# Designing a nanobody against an archease domain-containing protein

The target is an archease domain-containing protein from Fervidobacterium thailandense: MFKDISHTADLAYEVVCRDGEELLKDVIEIVRTHTEFQEEAVRGKNGAKVQKSKRKCYNKLRNLDNVDEDLLFDIVNEIILIIDTGYFPTKVEGTCVYFESRKAVCRLKALTYHMLTIEKEGDNFRIRMVFDV

The starting nanobody, numbered sequentially along its chain: DVQLVESGGGSVQAGGSLRLSCAASGRTSSILMMAWFRQAPGKEREFVVAIRWKGGSPSYADSVKGRFTISVDNAKDTVYLQMNSLKPEDTAVYYCAALARDADGQGTERYWGLGTQVTVSS

Structure prediction before any mutation:
């Protein structure tokens, strides 16, 4: 008798951004890259893709000098939890994320604290994120 | 595993208040984040608030900001949702959710309670 002791695979990303809007745009693109949509979204009522949309604003991201690993952990994991309930992030304006009602399976289970960092480099911020999958 | 049990739901007139509780049990030391979601009849489940299990600042949905307050009592492994200035639109089943490390400690798992009904009448 033997047992599979494999660890969950991790995905690591490095984001270079100037502000919170760019950070959020990169985060939702990372999420989208690892998401499989479960229904043909346009099969029926295409034209006006007027899904119920929700907005969540992250005002603390307006100044990345004040952002630490805890805030990154909180925001990214909140977004992942929202996706689990059937809302997918489709647009960022300023530090606000817009979600559309859409069934999806995202492979990213959580952002972890493992190697999570944010460091200022000149006019940019370098952020390292490791996701549990 | 982690188990979540919501309580404190009930009926109240508009303008009233209720306090919900979510008691966590099992591997509660593995909990990283707690959240409340709600689902009205015939609607999708929607985000209400999330907070890191230890020392976090809460993050509220716009529709409840200023009226709802979340708090965590780590000594009792319980999260509370104080709901003030309730409106008929707040009528829903309220679900507690947790993000936690799994039993191996290397991955993560999401846990949901069974919900508690909140009814706000005009």

All structures here are computer models, and every effect on binding is predicted from them rather than measured.

## CDR1 and CDR2

How does the A35R variant bind compared with the reference, the best design so far?

It is predicted to bind far more weakly than the reference, here the starting nanobody. A35, in CDR1, only grazes L81 on a target helix, and with arginine there the model finds no reliable pose. A long, charged side chain probably has no room beside this leucine.

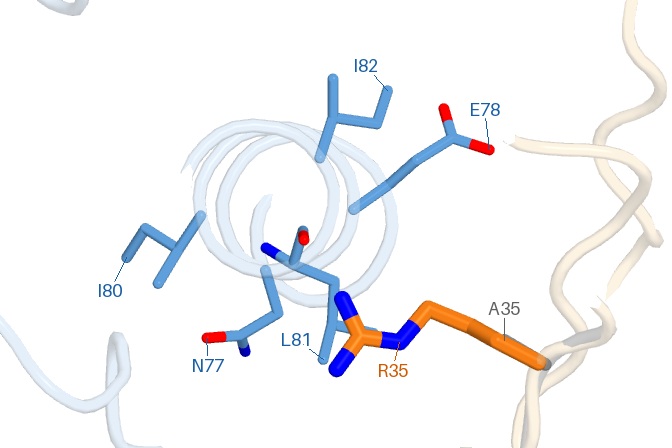
A35R laid onto the earlier design's pose near target N77, E78 and L81, with the old side chain gray, the new one orange and target residues blue. Dashes in these pictures mark polar contacts in a single prediction; the text counts only contacts that most of the models share.

What happens to binding if we go with R52H?

Predicted binding gets much weaker. R52, in CDR2, lies against the target's helical D70 and D74 and forms salt bridges with them. The histidine variant cannot be placed with confidence. Being shorter and mostly uncharged, histidine is likely a poor partner for these acids.

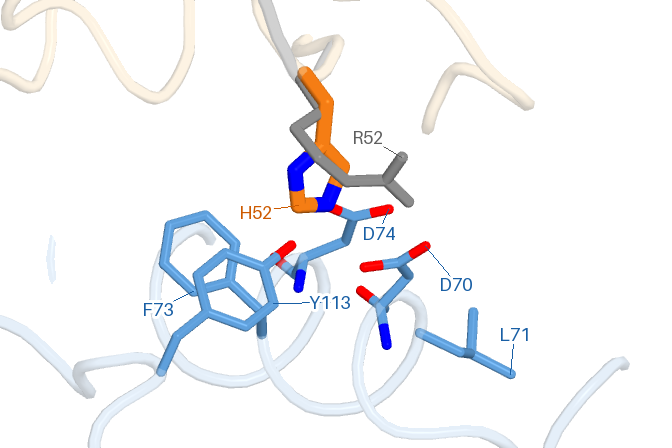
R52H laid onto the earlier design's pose, with target D70, D74 and Y113.

Does S57K sacrifice binding strength?

Yes, the model expects weaker binding. S57, in CDR2, makes only slight contact with the target's K60. Lysine puts another positive charge close to K60, and repulsion is the likely cost.

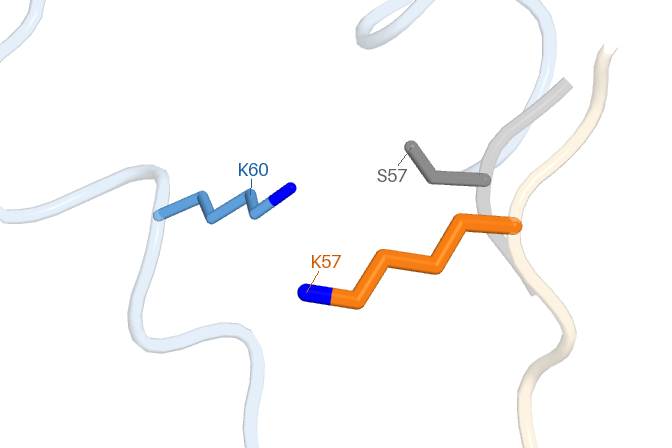
S57K beside target K60.

## CDR3 near the target's N-terminus

How does the Q106R variant stack up against the reference?

It comes out ahead in predicted binding. Q106, in CDR3, rests against the target's H7, and arginine does the same, so the contacts do not explain the gain. R106 is carried forward in the new reference.

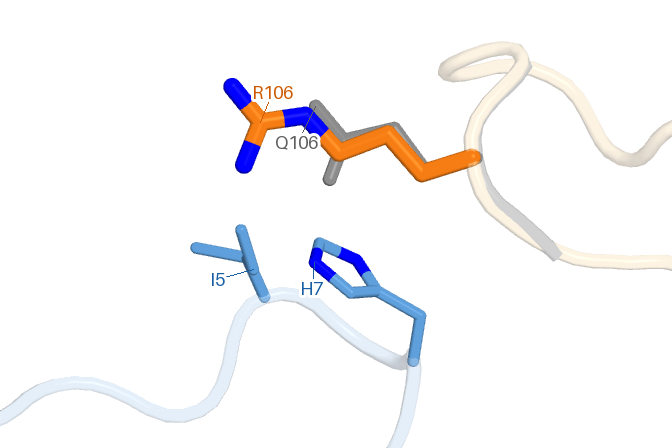
Q106R with target I5 and H7.

## CDR1 and CDR2 along the target's helical face

How does the A50Y variant bind compared with the reference?

Its computed binding is far weaker. A50, in CDR2, just brushes the target's E78, and the tyrosine variant has no dependable pose. As at binder position 35, light contact from an alanine need not mean there is space to fill, and the ring probably crowds the helix.

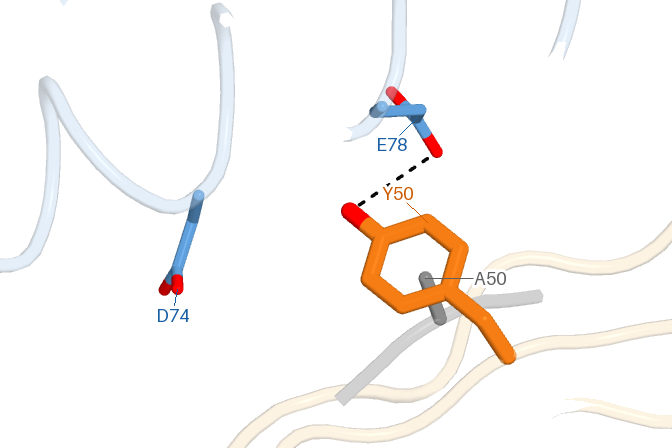
A50Y with target D74 and E78.

What happens to binding with M33R?

It drops sharply in the prediction. M33, in CDR1, nestles against the target's F73, D74 and N77, whereas the arginine variant settles into no convincing pose. Although D74 offers a negative charge, this spot seems better suited to methionine's flexible, nonpolar chain.

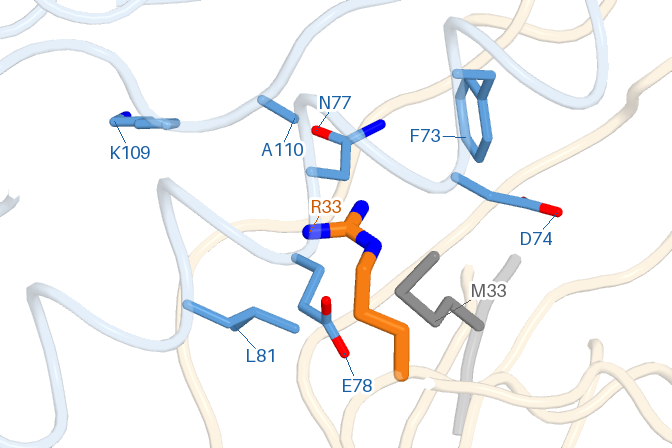
M33R among target F73, D74, N77 and E78.

Does S59E give up binding strength?

Yes, a great deal of it is predicted to go. S59, in CDR2, hydrogen-bonds to the target's K56 on a strand and E78 on a helix. With glutamate, the pose becomes uncertain. It could in principle pair with K56, but it is longer than serine and would probably be repelled by E78.

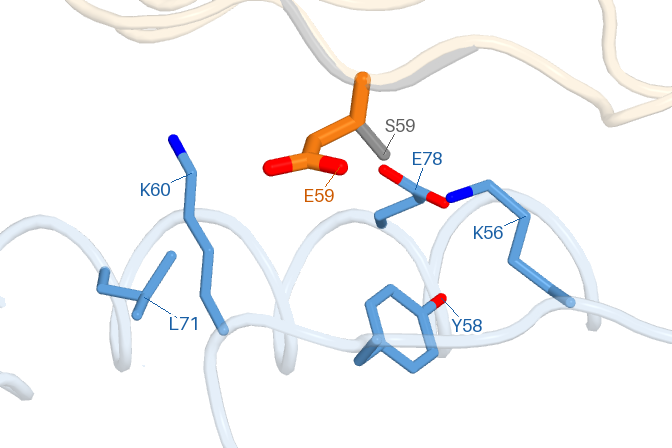
S59E laid onto the earlier design's pose, with target K56, Y58 and E78.

Where does the R52Y variant stand against the reference?

It is far behind in modelled binding. Besides its salt bridges to the target's D70 and D74, the reference's R52 hydrogen-bonds to the D70 backbone and to Y113. The tyrosine variant yields no trustworthy pose. Together with the histidine result, this suggests that a polar ring cannot replace a long, positive side chain here.

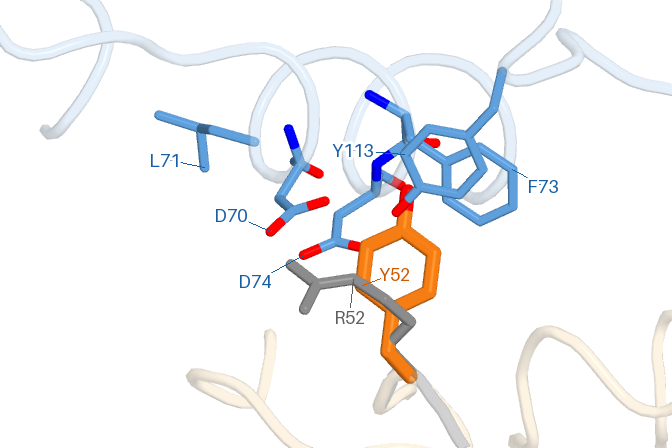
R52Y laid onto the earlier design's pose, with target D70, D74 and Y113.

How tightly does the M33I variant bind relative to the reference?

It is expected to bind far less tightly. The methionine's fit against the target's F73, D74 and N77 gives way to a complex the model cannot resolve. Isoleucine is nonpolar too, but it is shorter and branches near the backbone. Since arginine also fares badly, the site probably needs both methionine's shape and its lack of charge.

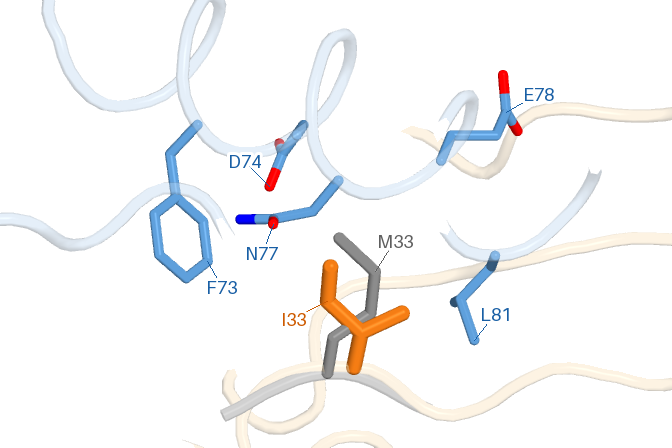
M33I among target F73, D74 and N77.

## CDR3 beside L81 and D84

What does R110K do to binding?

Predicted binding improves. R110, in CDR3, lies against the target's L81 and D84, forms a salt bridge with D84 and hydrogen-bonds to the backbone of K109. Lysine keeps all of this, while elsewhere the framework's E44 loses a salt bridge to the target's K103. These contacts leave the gain unexplained. K110 joins R106 in the reference.

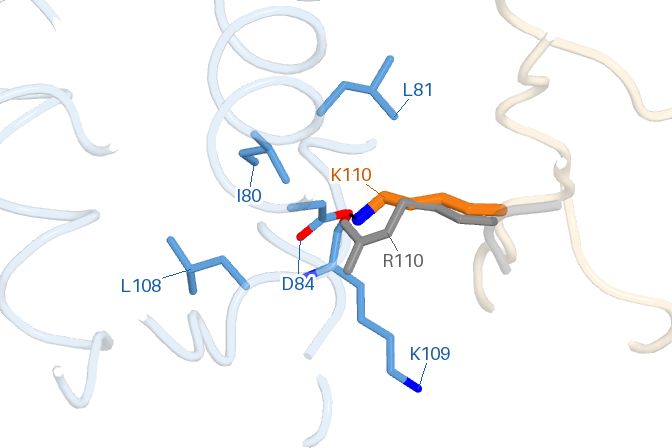
R110K with target L81, D84 and K109.

Does K110Y cost binding strength?

Yes, the predicted loss is large. The binder's K110 offers a carbon chain to the target's L81 and a charged tip to D84 and the K109 backbone. With tyrosine, no reliable pose emerges. A ring might cover the leucine but cannot form the salt bridge, which suggests that the charge shared by lysine and arginine matters.

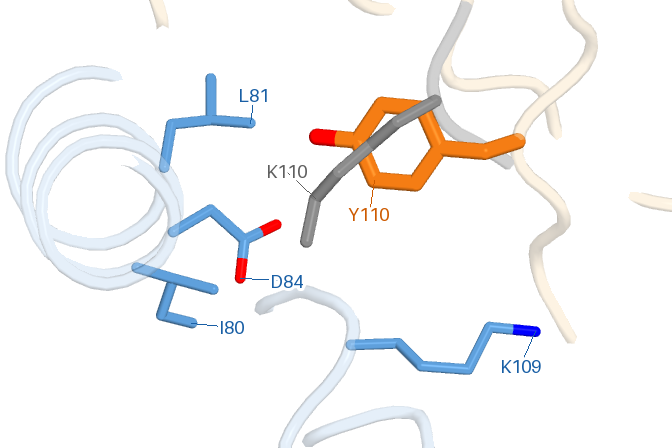
K110Y with target L81, D84 and K109.

## CDR2 between K56 and E78

How does the S59N variant measure up to the reference?

It falls far behind in computed binding. The binder's S59 hydrogen-bonds to the target's K56 and E78, while asparagine only skims K56, D74 and E78. An amide can both donate and accept hydrogen bonds, but it apparently cannot sit where the small hydroxyl does.

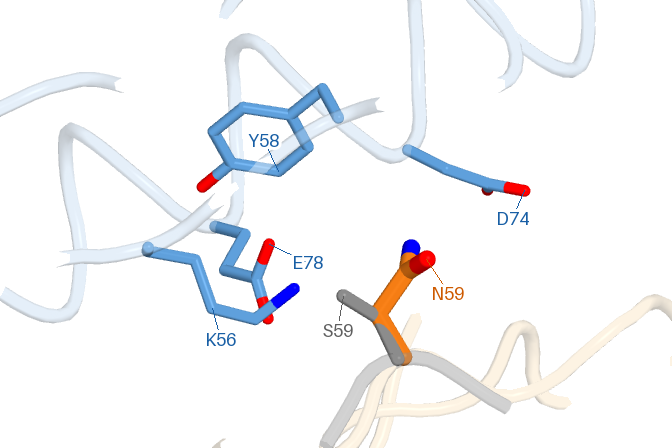
S59N with target K56, D74 and E78.

## CDR3 beside A110 and Y113

How does the T108Y variant bind compared with the reference?

It is predicted to bind more tightly. T108, in CDR3, touches the target's A110 and hydrogen-bonds to D132 through both backbone and side chain. Tyrosine gives up the side-chain bond but keeps the backbone bond and the A110 contact. It also reaches the target's F73 and T112 and hydrogen-bonds to the backbone of Y113, in a loop.

Elsewhere, the binder's L99 gains contact with F73 and the E44 salt bridge to K103 returns, while M33 and R52 stop packing against D74, and K110 against D84. The ring's wider reach plausibly outweighs these losses. Y108 stays in the reference alongside R106 and K110.

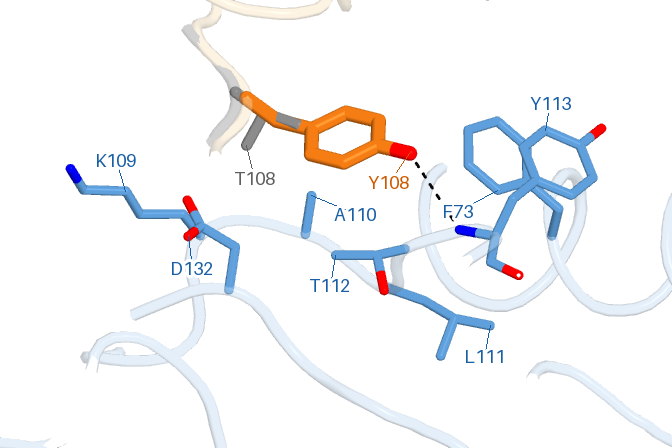
T108Y with target F73, A110, T112, Y113 and D132.

What happens to binding if we go with Y108F?

It gets weaker, by the model's estimate. Phenylalanine keeps the contacts with the target's A110 and T112 and the backbone bond to D132, and now leans on D132 too. However, it loses F73 and the hydrogen bond to Y113. The binder's L99 also leaves F73 and E44 loses K103, although K110 packs against D84 again. Only a hydroxyl separates the two side chains, so it likely anchors the ring in its more favorable position.

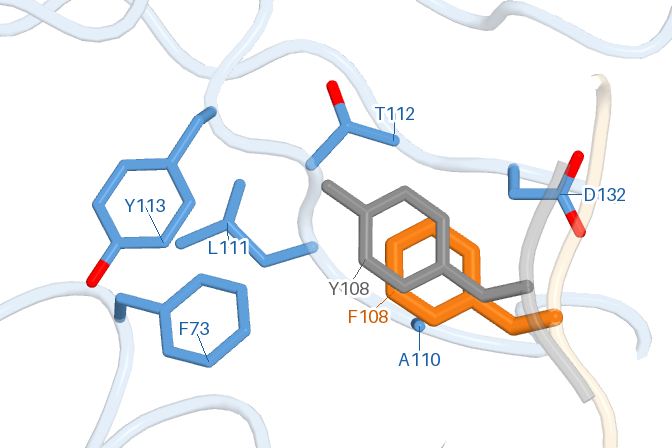
Y108F with target F73, A110, T112, Y113 and D132.

## Positions 110 and 59

Does K110G sacrifice binding strength?

Yes, predicted strength falls steeply. Glycine has no side chain to take over the binder lysine's contacts with the target's L81, D84 and K109, and the model cannot settle on a pose. With both tyrosine and glycine faring badly, a long, positive side chain seems to be the requirement.

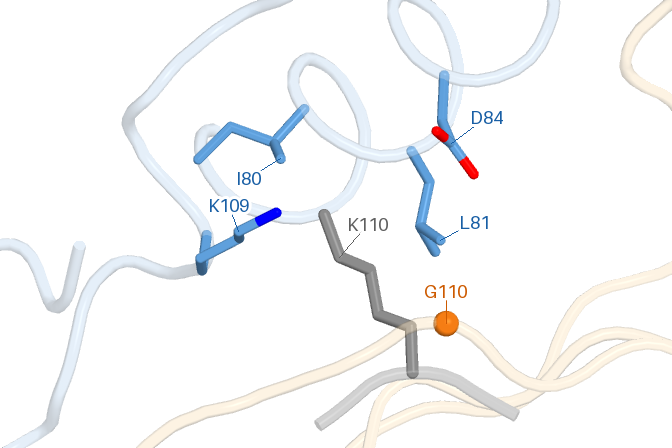
K110G with target L81, D84 and K109.

How does the S59G variant stack up against the reference?

It trails far behind in predicted binding. Glycine hardly meets the target's K56 and E78, and the serine's hydrogen bonds disappear, although the binder's M33 regains contact with D74. Larger and smaller replacements alike do poorly, which points to the precise placement of serine's hydroxyl.

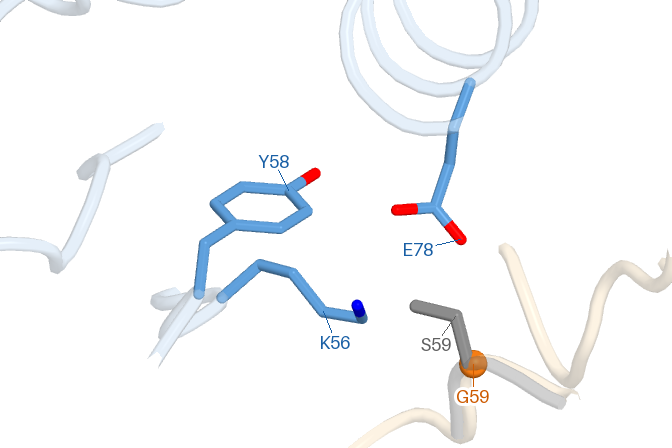
S59G with target K56, Y58 and E78.

## What the target asks of a binder

Which design is best overall?

The nanobody carrying Q106R, R110K and T108Y is predicted to bind far better than the starting design, and its interface is modelled with confidence.

Its sequence: DVQLVESGGGSVQAGGSLRLSCAASGRTSSILMMAWFRQAPGKEREFVVAIRWKGGSPSYADSVKGRFTISVDNAKDTVYLQMNSLKPEDTAVYYCAALARDADGRGYEKYWGLGTQVTVSS

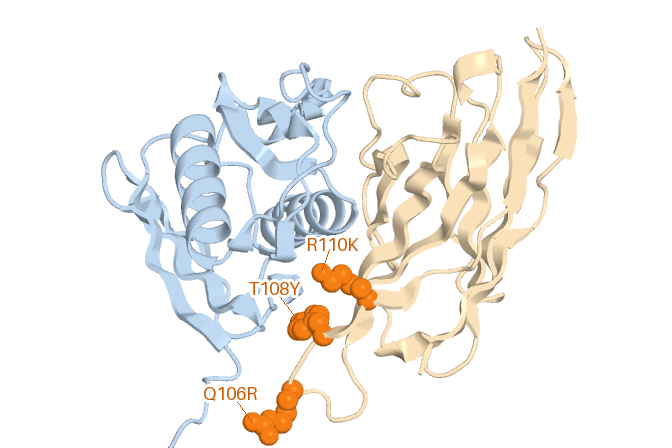
The whole final complex, with the target pale blue, the binder pale orange and the side chains that differ from the start as orange spheres.

What do the predictions favor?

They favor nonpolar cover for the target's helical face, surrounded by matched charges. The binder's L32 and L99 meet F73, while framework residues F37, F47 and W112 together cover L81, I82 and T85. The binder's E44, E46 and D62 pair with the target's K103, K54 and R55. None of these binder positions is mutated here, so their roles rest on the models alone.

Among the tested positions, the predictions favor arginine at 52 for the target's D70 and D74, and a positive side chain at 110 for D84, with lysine ahead of arginine. They prefer methionine at 33 against N77, serine at 59 between K56 and E78, and tyrosine at 108, reaching F73 and the Y113 backbone. Arginine is favored at 106, though the reason is unclear and its H7 contact is absent from the final model.

They disfavor bulky replacements for the binder's alanines at 35 and 50, a positive charge at 57 beside the target's K60, and loss of charge at 52 or 110. Even modest changes such as M33I, S59N and Y108F are predicted to weaken binding.